Nanobody mutations and predicted binding to human alsin

The target is human alsin (ALS2), represented by this sequence: GYIASLHELATTERRFYSKLSDIKSQILRPLLSLENLGTTTTVQLLQEVASRFSKLCYLIGQHGASLSSFLHGVKEARSLVILKHSSLFLDSYTEYCTSITNFLVMGGFQLLAKPAIDFLNKNQELLQDLSEVNDENTQLMEILNTLFFLPIRRLHNYAKVLLKLATCFEVASPEYQKLQDSSSCYECLALHLGRK

The starting nanobody, numbered sequentially like the target: QVQLVETGGGLVQPGGSLRLSCTASGFTFTYYAMNWVRQAPGKGLEWLSGIFPTGYSTEYADSVKGRFTISRDNAKNTLYLQMNSLQPDDTAVYFCAKGGRYFDFFDSPDAFDIWGQGTQVTVSS

Folding the sequences together gives this model.
Amino acid sequence: GYIASLHELATTERRFYSKLSDIKSQILRPLLSLENLGTTTTVQLLQEVASRFSKLCYLIGQHGASLSSFLHGVKEARSLVILKHSSLFLDSYTEYCTSITNFLVMGGFQLLAKPAIDFLNKNQELLQDLSEVNDENTQLMEILNTLFFLPIRRLHNYAKVLLKLATCFEVASPEYQKLQDSSSCYECLALHLGRK
Amino acid sequence: QVQLVETGGGLVQPGGSLRLSCTASGFTFTYYAMNWVRQAPGKGLEWLSGIFPTGYSTEYADSVKGRFTISRDNAKNTLYLQMNSLQPDDTAVYFCAKGGRYFDFFDSPDAFDIWGQGTQVTVSS
Repeated sequence: GYIASLHELATTERRFYSKLSDIKSQILRPLLSLENLGTTTTVQLLQEVASRFSKLCYLIGQHGASLSSFLHGVKEARSLVILKHSSLFLDSYTEYCTSITNFLVMGGFQLLAKPAIDFLNKNQELLQDLSEVNDENTQLMEILNTLFFLPIRRLHNYAKVLLKLATCFEVASPEYQKLQDSSSCYECLALHLGRK
Repeated sequence: QVQLVETGGGLVQPGGSLRLSCTASGFTFTYYAMNWVRQAPGKGLEWLSGIFPTGYSTEYADSVKGRFTISRDNAKNTLYLQMNSLQPDDTAVYFCAKGGRYFDFFDSPDAFDIWGQGTQVTVSS
């Protein structure tokens, strides 16, 4: 039912937040701390990626906390908490995708200086674990691409959960329509950002 | 020696404007995000604004969005805060603070390692 689906969303959001937090703390922050990362342009693009990743991670954490708070107080509220932050959330996803796309179009991780490449190679097992790539023969650059596109792939999951939540309401209800519309928005955005 | 020095504070009437400057030395200014933080009398630190190392992107607290503008001149190692439509509750000591190699949205004032000594801004009739 509705509450069970909302618990599922809250649980998976907490896990996703934990994964993004690990990527930020174990990969992005140490990588950006290196003195020699590459050309000025490459470093600037990577700084934008890291900053937008951090913002998205922060918003996902707030979303998870809001879901948990709602579930604790659910006796009194019928709020559609998931819809409350939708505009800012989707804007942050778009900003992030733009930043990673700009970085990759210019050559991406291939253009990093040797100390940065060495750091990434040294951490290849961690990167593979975080990205959930199962094929041990997967190249480092493919692992990195998979890892930094995880947030965009999450949009499909939001769309699916929103449809599942919508089925808990009458088709004519405002709640059903709002959830259906929101699901369509996430799915459209995921398809649009995925083509970039 | 790593140093941040704020200037430009003073007394201004409600509705007025001020421009704060922060001159950096002893570190590579262009590598780091930079921030403005204030402390009103008897209150804690309030983050106001941050700017990415390149200056291309900025972030603002809701309390100052639309009234304050952060900028940086990387050639002069200087950070600026243009403050417009000032009100009495903007009265505070204003600090610049060095951020990290990127703008980390999780960083709060506790996380900043290098601070200026601050400049007093007083808004009163």

All structures and binding outcomes here are computed, with nothing measured in a laboratory.

Step 1. The binder's CDR3 residue Asp104 forms salt bridges with alsin's Lys24 and Arg29 and a hydrogen bond with its Ser54. Neighbouring Phe105 lies against alsin's Ser54, Lys55 and Tyr58, its backbone hydrogen-bonded to that serine. What do D104N and F105H do together?

Prediction: The pair is strongly deleterious, so the starting design remains the incumbent, the best so far. The variant cannot be placed reliably on alsin. Losing the negative charge, the hydrophobic ring or both could be responsible.

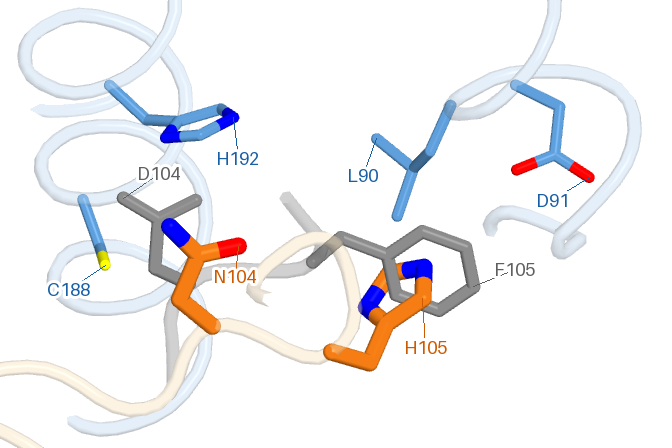
D104N and F105H, with the old binder overlaid on the new pose, showing old side chains in gray, new ones in orange and alsin's Leu90, Asp91, Cys188 and His192 in blue. Only one of the repeated predictions is pictured each time, with dashes for its possible hydrogen bonds; a bond that most other predictions lack is treated as absent in the text.

Step 2. The binder's Thr54, in CDR2, touches alsin's Gln44, while Phe105 rests on alsin's Ser54, Lys55 and Tyr58. How does T54S with F105Y fare?

Prediction: This is a far better predicted binder and becomes the incumbent. The new serine still touches Gln44. Tyr105 keeps the phenylalanine's contacts and adds a hydrogen bond to alsin's Arg52. Its hydroxyl may suit this polar surface, but neither mutation can be credited alone.

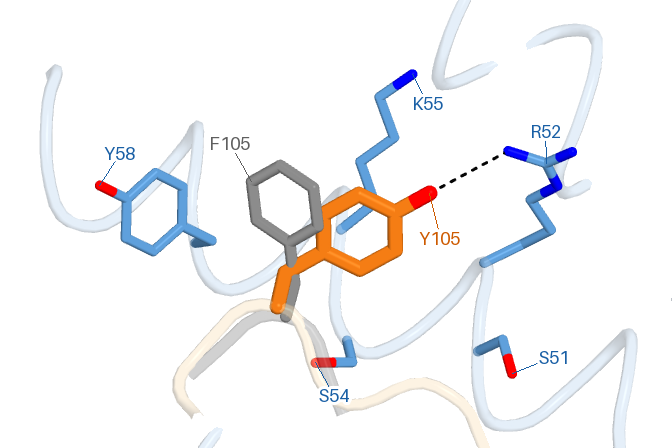
F105Y beside alsin's Arg52, Ser54, Lys55 and Tyr58.

Step 3. The binder's Tyr105 now spans alsin's Arg52, Ser54, Lys55 and Tyr58. What follows from Y105V?

Prediction: Valine comes out far behind, and tyrosine stays. No dependable binding arrangement emerges. A short, branched side chain probably cannot cover the stretch of helix that an aromatic ring does.

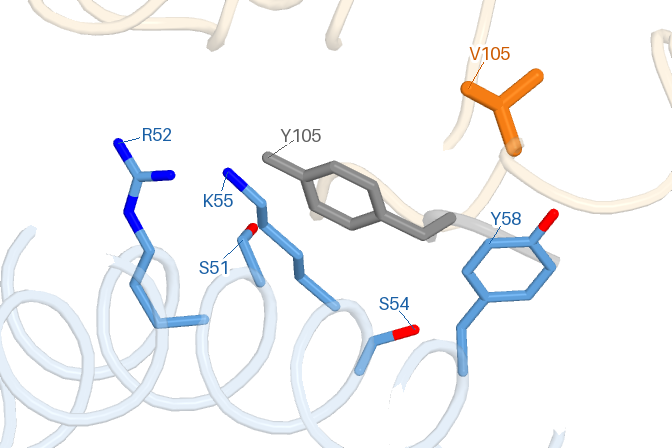
Y105V with alsin's Arg52, Ser54, Lys55 and Tyr58.

Step 4. The binder's Tyr105 hydrogen-bonds to alsin's Arg52, and Asp107 forms a salt bridge with alsin's Arg29. What about Y105F with D107E?

Prediction: The combination is predicted to be highly deleterious and is dropped. Its contacts are too uncertain to read. Phenylalanine lacks the hydroxyl, and the longer glutamate may misplace its charge, so either could contribute.

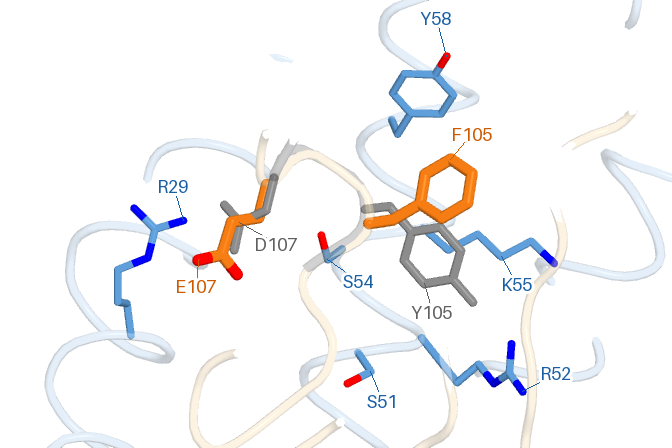
Y105F and D107E near alsin's Arg29, Arg52, Lys55 and Tyr58.

Step 5. The backbone of the binder's Phe103 hydrogen-bonds to alsin's Ser51, while Tyr105 reaches alsin's Arg52. What if F103Y and Y105F move the hydroxyl from one ring to the other?

Prediction: The result is a much poorer predicted binder with no trustworthy placement, and the incumbent holds. Position 103 may lack room for a hydroxyl, although the change at 105 clouds that inference.

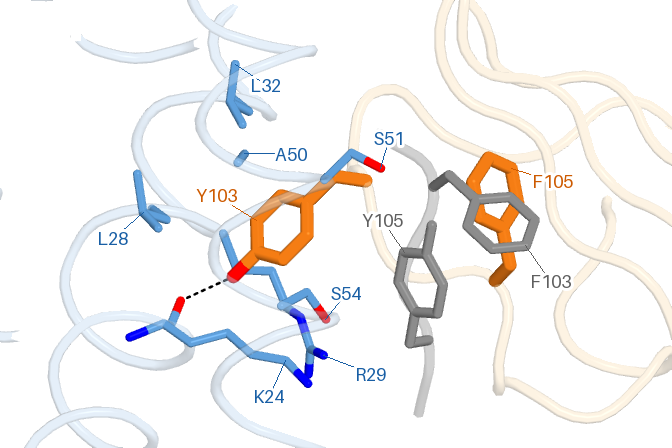
F103Y and Y105F, with alsin's Lys24, Leu28, Arg29, Leu32 and Ser51.

Step 6. The binder's Phe52, in CDR2, sits against alsin's Glu48, Ser51 and Arg52. How does F52M compare?

Prediction: Methionine comes out behind and is not kept. It touches only Ser51, and the binder's Arg101 loses a hydrogen bond to the backbone of alsin's Leu32. Methionine seems to give up the ring's broad contact without offering polar bonds in return.

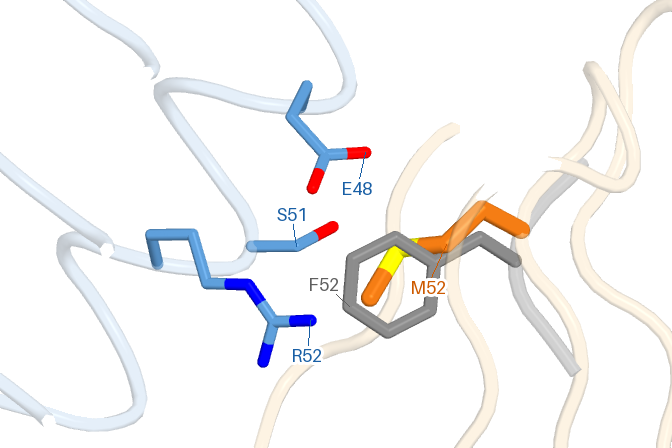
F52M facing alsin's Glu48, Ser51 and Arg52.

Step 7. With the binder's Phe52 still against alsin's Glu48, Ser51 and Arg52, what does F52Q do?

Prediction: Glutamine is predicted to be beneficial and joins the incumbent. It hydrogen-bonds to alsin's Glu48, Ser51 and Gln47 backbone, suggesting that an amide suits this polar patch better than a hydrophobic group. Other contacts shift too: for example, the binder's Tyr56 now meets Glu48, while its Tyr31 loses a backbone hydrogen bond to Gln47.

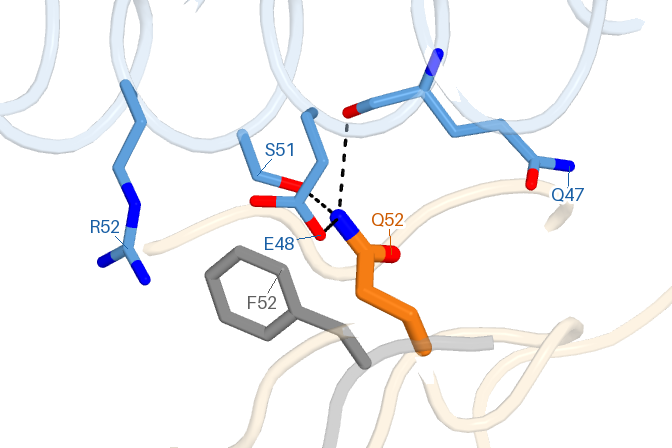
F52Q among alsin's Gln47, Glu48, Ser51 and Arg52.

Step 8. The binder's Ser57 hydrogen-bonds to alsin's Glu48. What is the effect of S57V?

Prediction: Valine makes a poorer predicted binder, so serine stays. Val57 touches alsin's Glu48 and Arg52, but its side chain cannot hydrogen-bond, and the binder's Gln52 and Tyr56 lose their hold on Glu48. The serine hydroxyl probably supports a polar network around that acid.

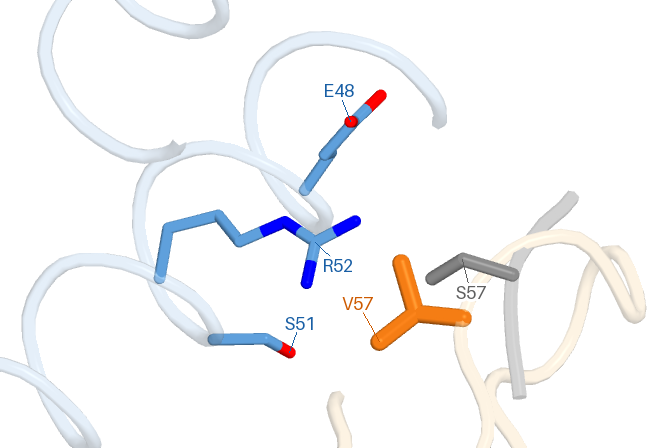
S57V next to alsin's Glu48, Ser51 and Arg52.

Step 9. The binder's Glu59, in CDR2, forms a salt bridge with alsin's Arg52. Where does E59H land?

Prediction: The mutation is about neutral, leaving the incumbent unchanged. His59 only grazes Arg52. Elsewhere, the binder's Ser54 gains a hydrogen bond to alsin's Gln44 and some packing is lost. The salt bridge may be worth little, or these shifts may cancel.

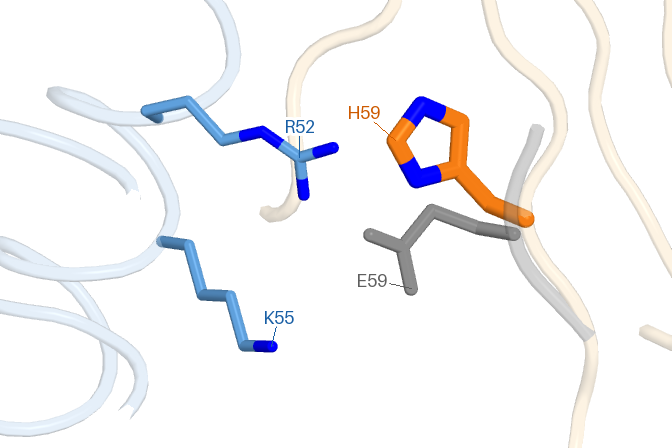
E59H opposite alsin's Arg52 and Lys55.

Step 10. The binder's Glu59 is still paired with alsin's Arg52. What happens with E59Y?

Prediction: Tyrosine comes out slightly ahead and is carried forward. It gives up the salt bridge and merely brushes alsin's Glu48 and Ser51. These contacts do not explain the small gain.

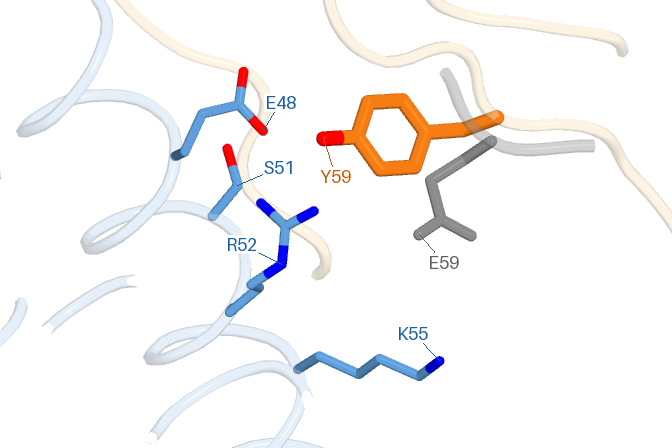
E59Y with alsin's Glu48, Ser51, Arg52 and Lys55.

Step 11. The binder's Arg101 lies along alsin's Leu32 and Ser33, hydrogen-bonds to the backbone of Ser33 and Leu34 there, and uses its own backbone to bond with alsin's Gln47. The binder's Asp104 bridges alsin's Lys24 and Arg29. How do R101L and D104E fare together?

Prediction: They are strongly deleterious, and neither is retained. Leu101 keeps only a contact with Ser33. Glu104 pairs with Arg29 and touches alsin's Ser54, but loses Lys24. CDR2 contacts also rearrange, with the binder's Gln52 losing its bonds to alsin's Gln47 and Glu48. Lost polar contacts are a likely cause, though each mutation's share is unknown.

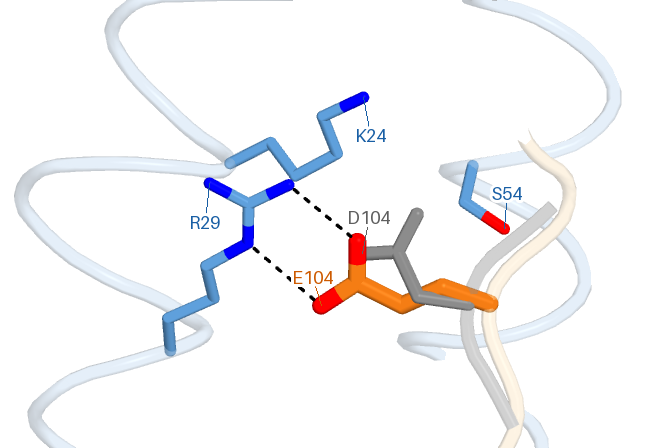
D104E beside alsin's Lys24, Arg29 and Ser54.

Step 12. The binder's Gln52 hydrogen-bonds to alsin's Glu48, Ser51 and Gln47 backbone. What does Q52S bring?

Prediction: Serine falls far behind, and glutamine remains. Ser52 holds only the bond to Glu48, and new hydrogen bonds from the binder's Ser57 and Tyr59 to alsin's Arg52 do not compensate. The position appears to need reach as well as polarity.

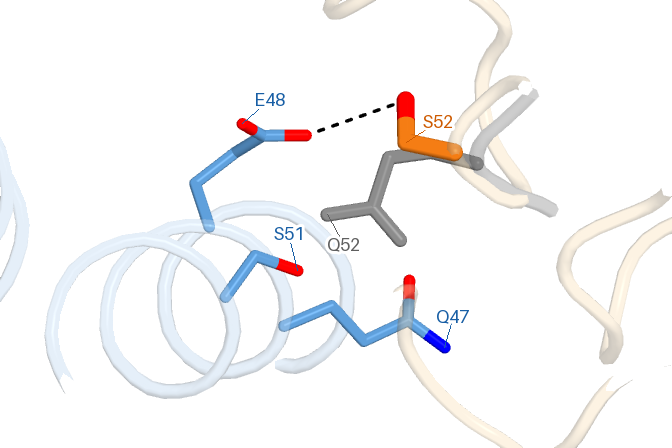
Q52S near alsin's Gln47, Glu48 and Ser51.

Step 13. The binder's Tyr102 nestles against alsin's Leu32, Gln47 and Ala50. How does Y102H turn out?

Prediction: It yields a far poorer predicted binder and is set aside. No reliable complex is obtained, but the smaller, more polar histidine plausibly covers the hydrophobic Leu32 and Ala50 less well.

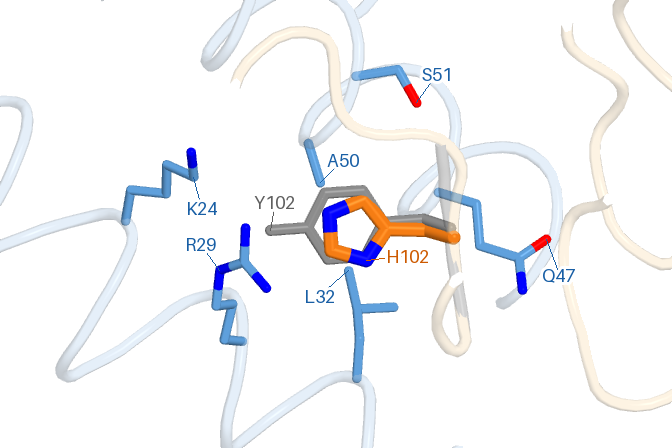
Y102H with alsin's Arg29, Leu32, Gln47 and Ala50.

Step 14. The binder's Tyr56, in CDR2, leans on alsin's Gln44 and Glu48. What comes of Y56S?

Prediction: The change is essentially neutral, and the incumbent keeps tyrosine. Ser56 trades the ring's packing for a hydrogen bond to Glu48, which may be a roughly even exchange.

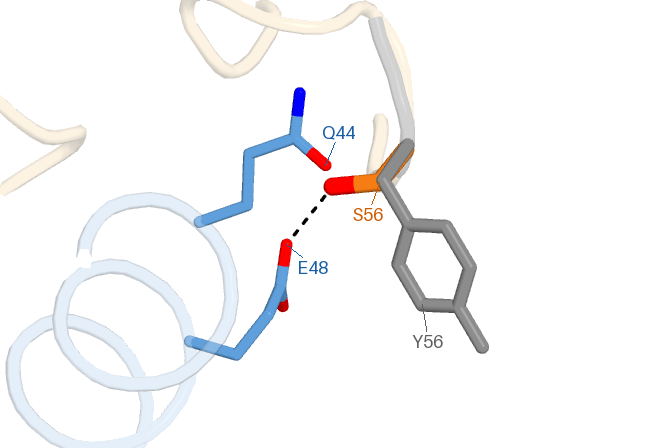
Y56S alongside alsin's Gln44 and Glu48.

The best design in the series carries F52Q, T54S, E59Y and F105Y. It is a far better predicted binder than the start, and its interface is modelled with confidence.

Its sequence: QVQLVETGGGLVQPGGSLRLSCTASGFTFTYYAMNWVRQAPGKGLEWLSGIQPSGYSTYYADSVKGRFTISRDNAKNTLYLQMNSLQPDDTAVYFCAKGGRYFDYFDSPDAFDIWGQGTQVTVSS

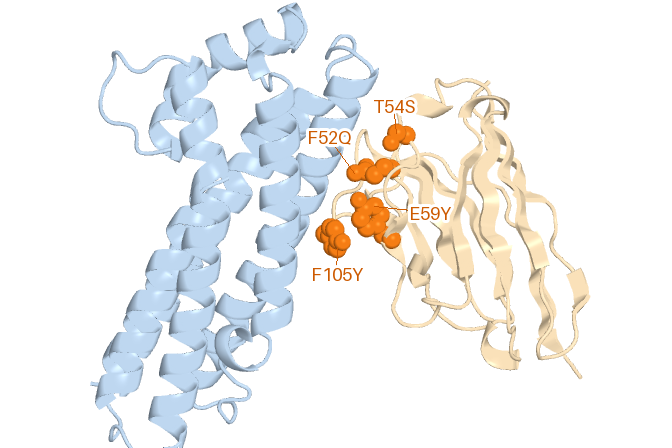
The whole final complex, with alsin in pale blue, the nanobody in pale orange and side chains that differ from the start as orange spheres.

What does alsin want from a binder? In CDR3, the predictions favor aromatic rings interspersed with charges. Tyr102 covers alsin's Leu32 and Ala50, Tyr105 lies on its Ser54 and Lys55, and Phe106, never varied, sits among its Tyr17, Lys24, Cys57 and Tyr58. The bond from Tyr105 to alsin's Arg52 is absent from the final model, so the hydroxyl's role is uncertain. The binder's short acids, Asp104 and Asp107, meet alsin's basic Lys24 and Arg29 patch, while Arg101 bonds to the target's backbone.

In CDR2, the predictions favor hydrogen-bonding side chains around alsin's Glu48: a long amide at binder position 52 and a small hydroxyl at 57. Positions 56 and 59 are more forgiving. The predictions argue against methionine or serine at 52, valine at 57 or 105, and histidine at 102. Replacing Arg101, Phe103, Asp104 or Asp107 also looks risky, though that evidence comes only from paired mutations.